A series of nanobody variants against Replication factor A protein 3

The surface this nanobody covered on Replication factor A protein 3, from Pezizomycotina, was mostly the hydrophobic side of a helical stretch, rich in alanine and valine, with neighbouring strand and loop residues and some charged groups. Nothing here was measured: the structures were computed, and each outcome is a prediction of binding based on the modelled interface.

Target sequence: MSEATPRILASHLEQFSHRSVRIVGRVRQLRGETGTIDAGGQITCHLTRDTHWQLNHAFEIIGKVQQDLSVKVLASTDMGPEGNIDFSAVEAVVEATHRHHEIFYEKEQ

Starting nanobody: QLQLVESGGGLVQAGGSMRLSCAASRNTDGSIVGWHRQAPGKQRELVAKIFVDDTDYADSVKGRFTISRDNTKNTVYLQMNSLKVEDTAVYYCAAFDGDTLDSYWGQGTQVTVSS

This is the structural model for those sequences.
């Protein structure tokens, strides 16, 4: 489930180029089929017609990191107004996950 | 659903020691677990947190408090040494589940340090 698609922050984009990832962040800009989500930094996202983002809401997206470090959104979930999520905790967990990846990525053998 | 129950609080004299326990209803391996405190008339503040073997402490408690985790008992401890009157507060255990992104809080335990 979530183990096959790691959560990342903006700082991880380069090392996950061409891979599918999860990003939890705050929608900060919407312009046509492009938006910006803040997840420890700004990430440019390419949306589809079925993507219904709301400014200043928390979202979890599944997307594919492009070579230019933008993210093509494949799925998204509205988590409500940004106050619903403790983003300092999210960022701490995601960063620690990349230090201690065996805890979050795979326990099934 | 995760339940957290704090225990171990009470009255202690300045300079003394006390150990708080936070029992979780399930495994917290993938969670940040922390102790927060709120003194009367003050904002709640983070005291200590643990994730795996990474620990972090508020400056006001470094060297005096130690957070630890026993995963076989689903319990996180806060060992408080060299207690001061300004450590008097309600101490809350909180967990942030790294998979679901949910936060959970206990009901708190009172720690009172008398001079």
């Amino acid at each position: 489930m979530s183990e096959a698609t790691p959560r990342i922050l903006a700082s991880h984009l380069e090392q996950f180029s061409h891979r599918s990832v999860r990003i939890v962040g705050r929608v900060r800009q919407l312009r046509g089929e492009t938006g910006t989500i803040d997840a420890g930094g700004q990430i440019t996202c390419h949306l589809t017609r079925d993507t219904h983002w709301q400014l200043n809401h928390a979202f979890e997206i599944i997307g594919k990191v492009q070579q230019d470090l933008s993210v093509k959104v494949l799925a998204s979930t509205d988590m409500g107004p940004e106050g619903n999520i403790d983003f300092s905790a999210v960022e701490a967990v995601v960063e620690a996950t990349h230090r201690h990846h065996e805890i979050f990525y795979e326990k099934e053998q | 659903q995760l339940q957290l129950v704090e225990s171990g609080g009470g009255l202690v004299q300045a300079g003394g020691s006390m150990r708080l326990s936070c029992a979780a209803s399930r495994n917290t391996d993938g969670s940040i677990v922390g102790w927060h405190r709120q003194a009367p008339g003050k904002q709640r503040e983070l005291v200590a947190k643990i994730f795996v073997d990474d620990t972090d402490y508020a400056d006001s408690v470094k060297g005096r408090f130690t957070i630890s985790r026993d995963n076989t008992k689903n319990t996180v401890y806060l060992q408080m040494n060299s207690l001061k009157v300004e450590d008097t507060a309600v101490y809350y255990c909180a967990a942030f589940d790294g998979d679901t992104l949910d936060s959970y809080w206990g009901q708190g335990t009172q720690v009172t340090v008398s001079s």

Numbering runs sequentially along each chain and follows no antibody scheme. At the start, the binder's CDR3 laid Phe96 on target Ala89, Val90 and Val93, and Leu101 on target Arg7, Val24 and Val90, while its Gly98 and Asp99 made backbone hydrogen bonds to that arginine. In CDR1, Ile32 touched target Val93. In CDR2, Phe51 lay against target Ala96 and Phe104, Val52 met target His100, and Asp54 engaged target Arg99 and His100. Each mutant was made from, and compared with, the best design up to that point, called the parent.

For Asp54Ser, in CDR2, the predicted binding outlook was strongly negative. The aspartate had formed a salt bridge with target Arg99 and a hydrogen bond to target His100. Serine is shorter and uncharged, so it could not keep the ion pair, but the mutant had no reliable pose in which to check that explanation.

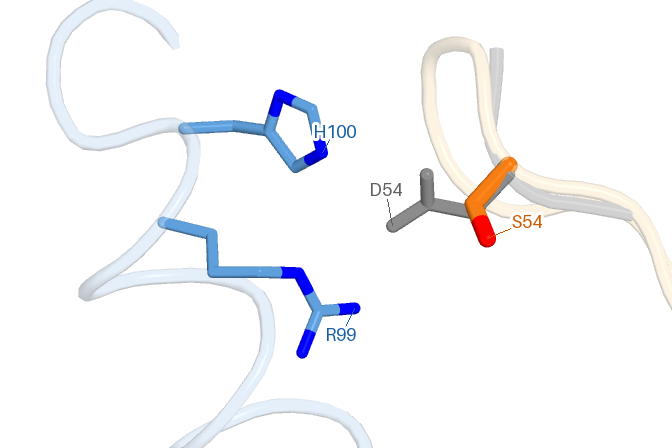
Asp54Ser laid onto the parent's pose near target Arg99 and His100, with the old side chain gray, the new one orange and target residues blue. In every panel, a dashed line is a polar contact in that particular model; only those that persist from model to model count as bonds in the text.

The predicted affinity of the CDR3 mutant Leu101Tyr came out behind the parent's. Leucine had rested against target Arg7, Val24 and Val90, whereas the tyrosine mutant could not be placed with confidence. A longer, rigid ring with a polar tip may have been an awkward shape for that spot.

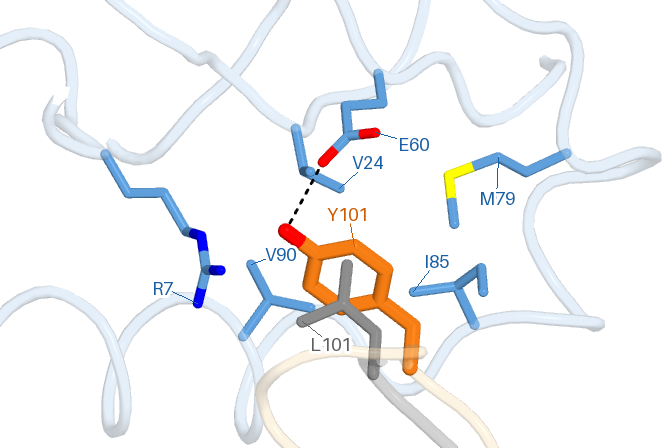
Leu101Tyr with target Arg7, Val24, Met79 and Val90.

When Ser103Tyr was introduced into the parent's CDR3, modelled binding was greatly weakened. The serine had made no consistent contact with the target, and the mutant gave no trustworthy pose. With no interaction obviously lost at this position, the contacts did not explain the drop.

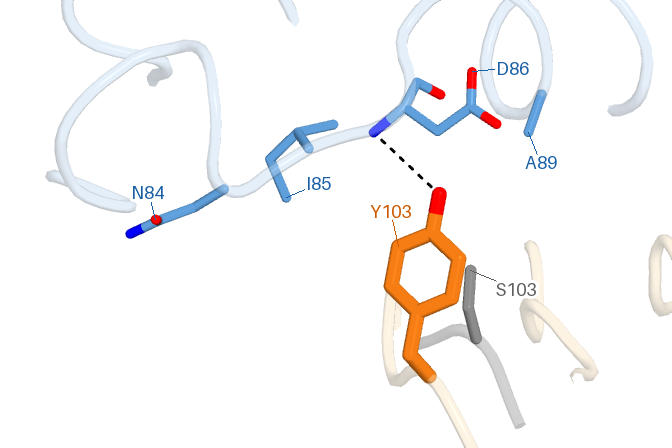
Ser103Tyr beside target Asn84, Ile85, Asp86 and Ala89.

The computed consequence of Leu101Asp for complex formation was a large loss. A carboxylate replaced the hydrocarbon that had covered target Val24 and Val90, and the docking became uncertain. Target Arg7 was close enough to suggest a salt bridge, but the cost of stripping water from a charge beside valines probably mattered more.

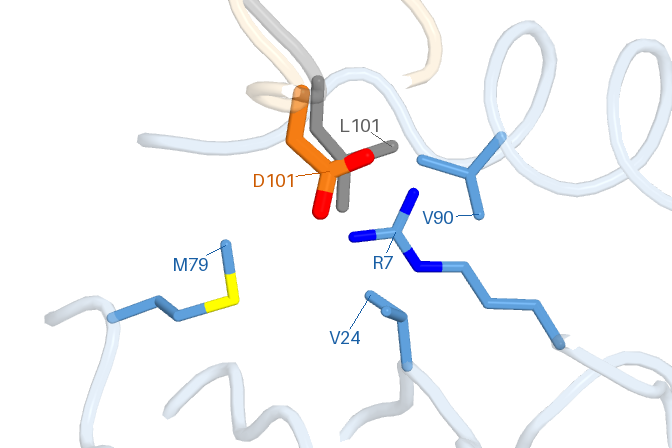
Leu101Asp superimposed on the parent's pose, with target Arg7, Val24, Met79 and Val90.

With Asp99Arg in CDR3, predicted affinity for the target fell. The binder's Asp99 had hydrogen bonded to target Arg7 through its backbone, which in principle an arginine could also do. No dependable pose emerged, however, and a positive charge near Arg7 may have been unfavorable.

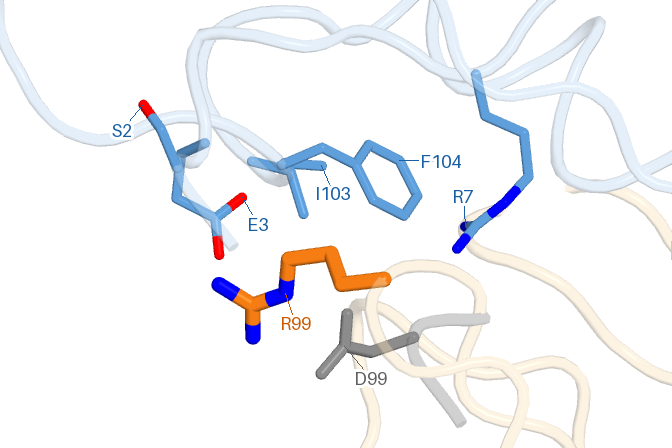
Asp99Arg with target Ser2, Glu3, Arg7, Ile103 and Phe104.

The binder carrying Gly98Ala was expected to bind less avidly than the parent. This CDR3 glycine had also made a backbone hydrogen bond to target Arg7, and the mutant's placement was uncertain. Glycine allows backbone angles and close approaches that a methyl group hinders, and the loop may have needed that freedom.

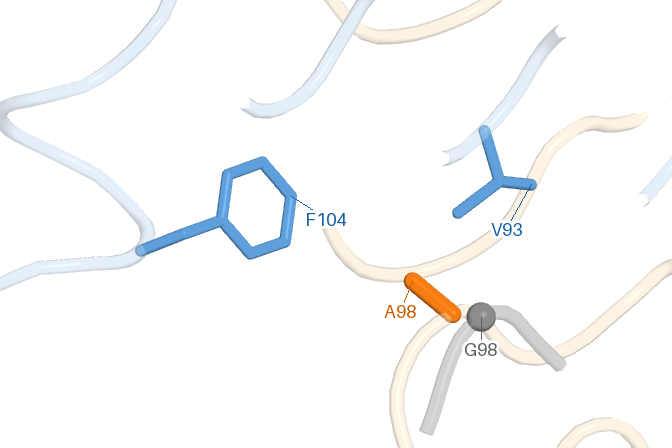
Gly98Ala with target Val93 and Phe104.

Back in CDR2, the computed outlook for Asp54Tyr was much worse than for the parent. Tyrosine could not reproduce the aspartate's salt bridge to target Arg99, and no convincing pose showed whether it reached target His100. Since a small and a large neutral residue had both fared badly, this parent seemed to depend on the aspartate's polar contacts.

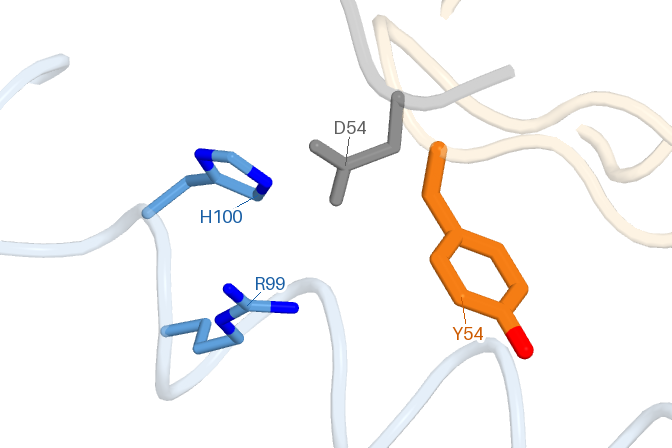
Asp54Tyr beside target Arg99 and His100.

Set against the parent, Leu101Asn came out far behind in predicted affinity. Asparagine is close to leucine in size, but it offered a polar amide where leucine had met target Val24 and Val90, and the complex was poorly defined. This suggested that polarity, even without a charge, was enough to spoil the contact.

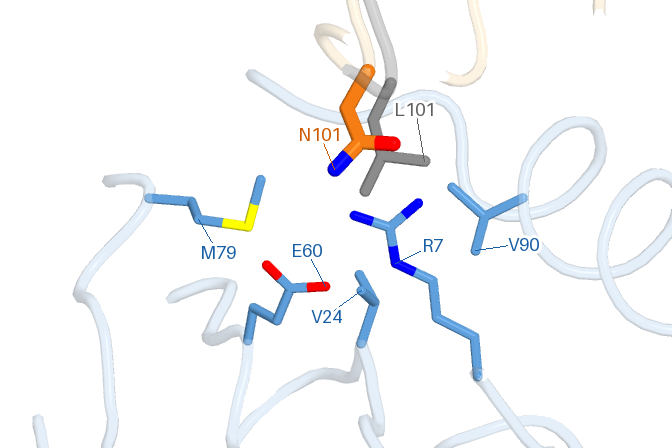
Leu101Asn overlaid on the parent's pose, with target Arg7, Val24, Glu60, Met79 and Val90.

When Asp99Lys was introduced, predicted binding was weakened. The backbone hydrogen bond to target Arg7 could not be confirmed, because the mutant lacked a reliable pose. Lysine and arginine differ in shape but share a charge, so their similar results were consistent with repulsion from Arg7.

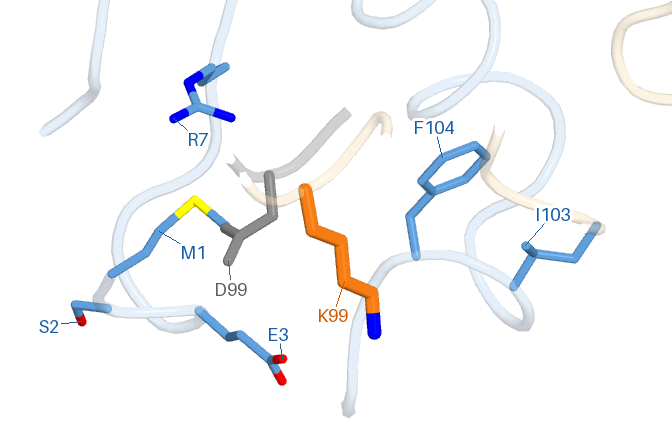
Asp99Lys with target Met1, Ser2, Glu3 and Arg7.

For Asp29Leu, in CDR1, the modelled effect on complex formation was a gain. The aspartate had had no regular partner, while the leucine just grazed target Ile103 and Phe104. Elsewhere, binder Phe51 added contacts with target Thr97 and His100, and binder Asp99 formed a salt bridge with target Arg22. A hydrocarbon probably suited this nonpolar patch better than a carboxylate, though the more distant changes may have contributed. This mutant became the parent.

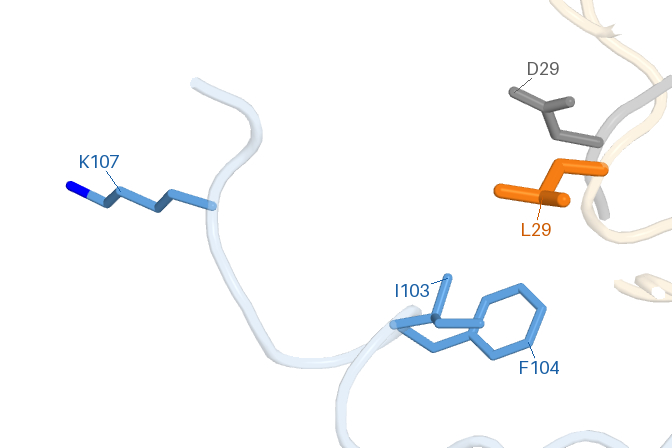
Asp29Leu near target Ile103, Phe104 and Lys107.

With Phe51Leu in CDR2, predicted affinity rose sharply. The ring had lain across target Ala96, Thr97, His100 and Phe104, whereas leucine sat further back along the helix, on Ala92, Val93 and Ala96. Binder Ile32 also reached target Ala89. In exchange, binder Asp54 lost its hydrogen bond and packing with target His100, and binder Asp99 lost its bridge to target Arg22. The smaller side chain may have let the binder settle closer on the helix, outweighing those losses. The mutation was carried forward alongside Asp29Leu.

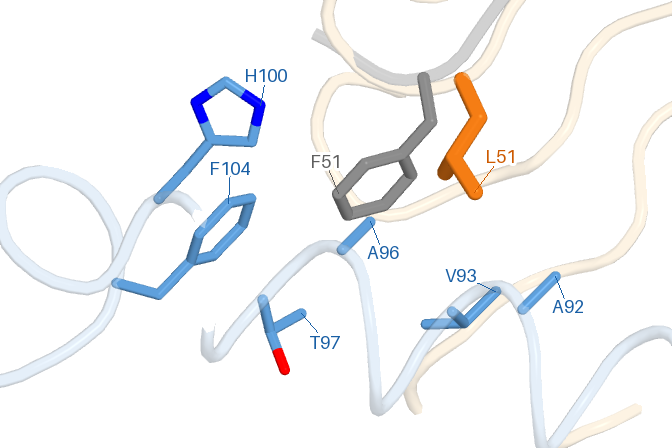
Phe51Leu with target Ala92, Val93, Ala96, Thr97, His100 and Phe104.

The Ile32His mutant was expected to bind far less avidly than this new parent. Isoleucine in CDR1 had spanned target Ala89 and Val93, and histidine kept only Ala89. Binder Leu101 traded target Val90 for Met79, and binder Val52 picked up target Ile103. A flat, polar ring seemed to fit the helix poorly and to disturb its neighbours.

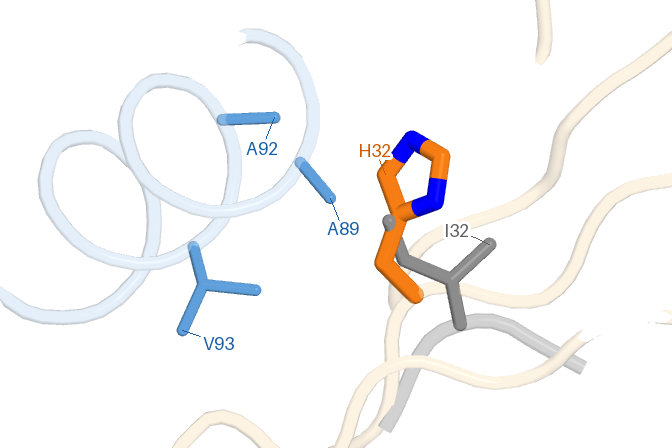
Ile32His beside target Ala89, Ala92 and Val93.

The predicted outlook for Leu101Ser was strongly unfavorable. Serine was probably too short and polar to replace the leucine against target Arg7, Val24 and Val90, and no well-defined complex resulted. Even the improved parent appeared to need this hydrophobic anchor.

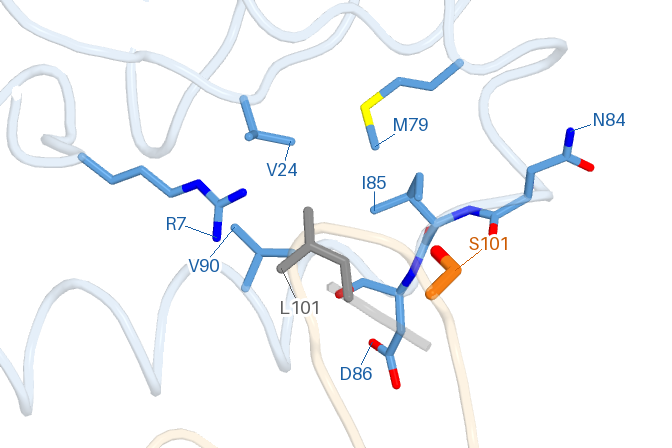
Leu101Ser placed on the parent's pose, with target Arg7, Val24, Met79 and Val90.

In computed affinity, the CDR3 mutant Phe96Leu trailed the parent by a wide margin. Phenylalanine had covered target Ala89, Val90 and Val93, but leucine reached only Ala89. New contacts from binder Val52 to target Ile103 and from binder Asp99 to target Met1 did not compensate. The exchange that had helped at binder position 51 apparently removed useful surface here.

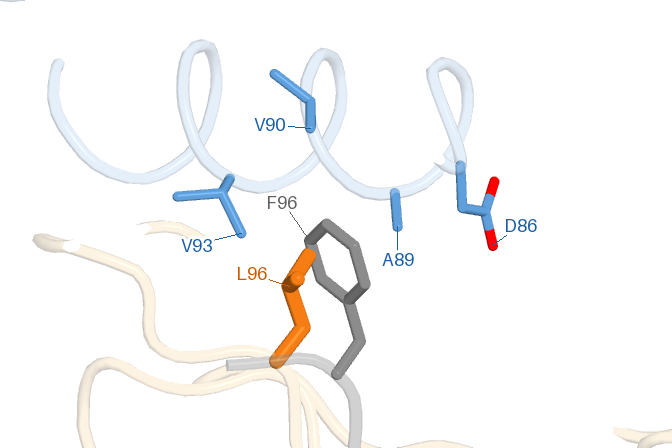
Phe96Leu with target Asp86, Ala89, Val90 and Val93.

When Leu29Gly was put into CDR1, modelled binding weakened. In this parent the leucine rested on target Ile103 and Phe104, and glycine made no lasting contact. That suggested the leucine contributed packing of its own, beyond simply removing the original negative charge.

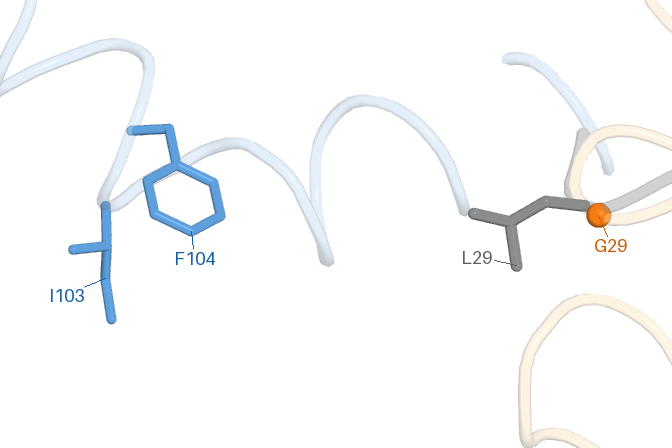
Leu29Gly near target Ile103 and Phe104.

Next door, Gly30Glu brought a predicted loss in complex formation. Glycine had lightly brushed target Val93 and Phe104, and glutamate retained only a marginal touch on Val93. A charged side chain may have been unwelcome beside this hydrophobic surface, or CDR1 may have needed glycine's flexibility; such faint contacts could not settle which.

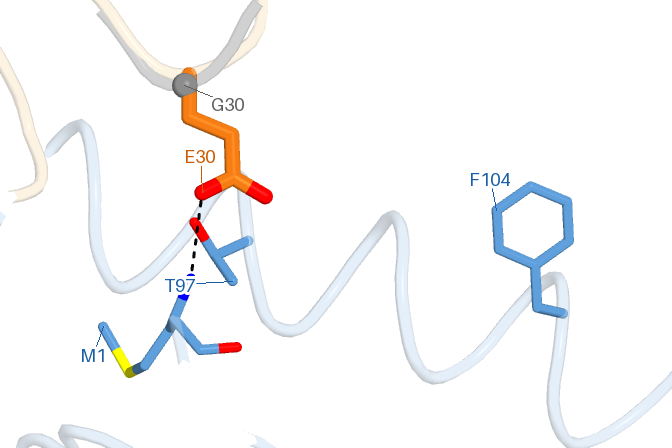
Gly30Glu with target Met1, Thr97 and Phe104.

When Ser103Tyr went into the binder that now carried Leu29 and Leu51, predicted affinity rose. Serine still had no stable partner, but tyrosine lay against target Asp86 and hydrogen bonded to it, as suits a long ring tipped with a hydroxyl. The same mutation had fared very badly in the starting design, so the intervening mutations may have seated the binder in a way that let the tyrosine reach. This mutant became the parent.

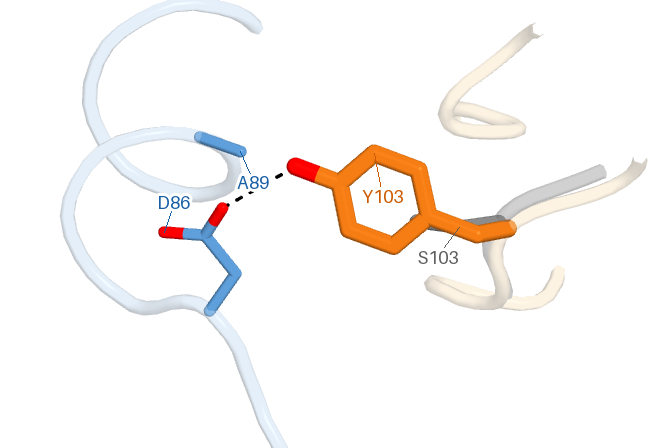
Ser103Tyr beside target Asp86 and Ala89.

The binder with Asp54Ala was expected to bind about as avidly as the parent. The salt bridge to target Arg99 disappeared, and alanine made no consistent contact in its place. Serine and tyrosine had been very costly here in the starting design, so better packing elsewhere may have made the bridge dispensable, although alanine was never tried in that earlier background. The parent was retained.

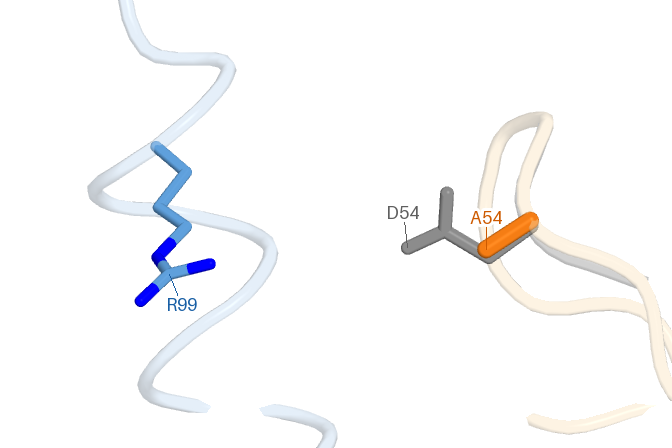
Asp54Ala beside target Arg99.

The best design overall combined Asp29Leu, Phe51Leu and Ser103Tyr. Its predicted binding was far better than that of the start, and its interface was modelled with confidence.

Final nanobody: QLQLVESGGGLVQAGGSMRLSCAASRNTLGSIVGWHRQAPGKQRELVAKILVDDTDYADSVKGRFTISRDNTKNTVYLQMNSLKVEDTAVYYCAAFDGDTLDYYWGQGTQVTVSS

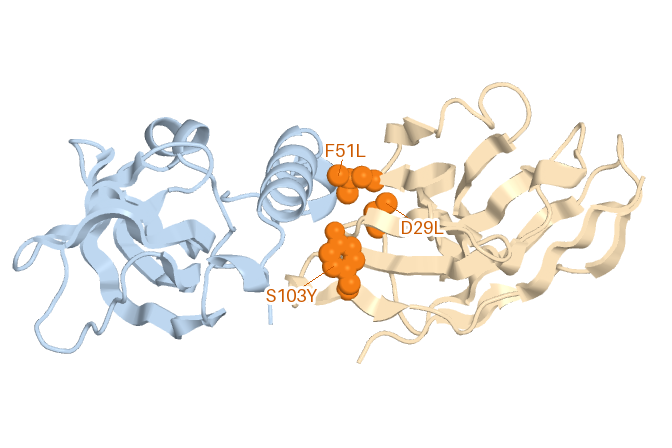
The whole final complex, with the target pale blue, the binder pale orange and the side chains from Asp29Leu, Phe51Leu and Ser103Tyr as orange spheres.

Taken together, the predictions favored a hydrophobic core fitted to the target helix from Ala89 to Ala96. On the binder, that meant isoleucine at 32, the full aromatic ring of phenylalanine at 96, and leucine in preference to phenylalanine at 51. Leucine at 101, against target Arg7, Val24 and Val90, outranked every replacement tried. Around that core they favored a hydrophobic side chain at binder position 29 facing target Phe104, glycines at 30 and 98, and aspartate at 99, with the CDR3 backbone bonded to target Arg7. Binder Val52 also lay on target His100 and Phe104, but was never varied.

The predictions argued against polar or charged residues at binder positions 32 and 101, a smaller side chain at 96, acids at 29 or 30, and positive charge at 99. The outlying polar contacts appeared to depend on context: binder Tyr103 was favored against target Asp86 only with Leu29 and Leu51 in place, while binder Asp54, opposite target Arg99, was sensitive at the start yet replaceable by alanine in the best design.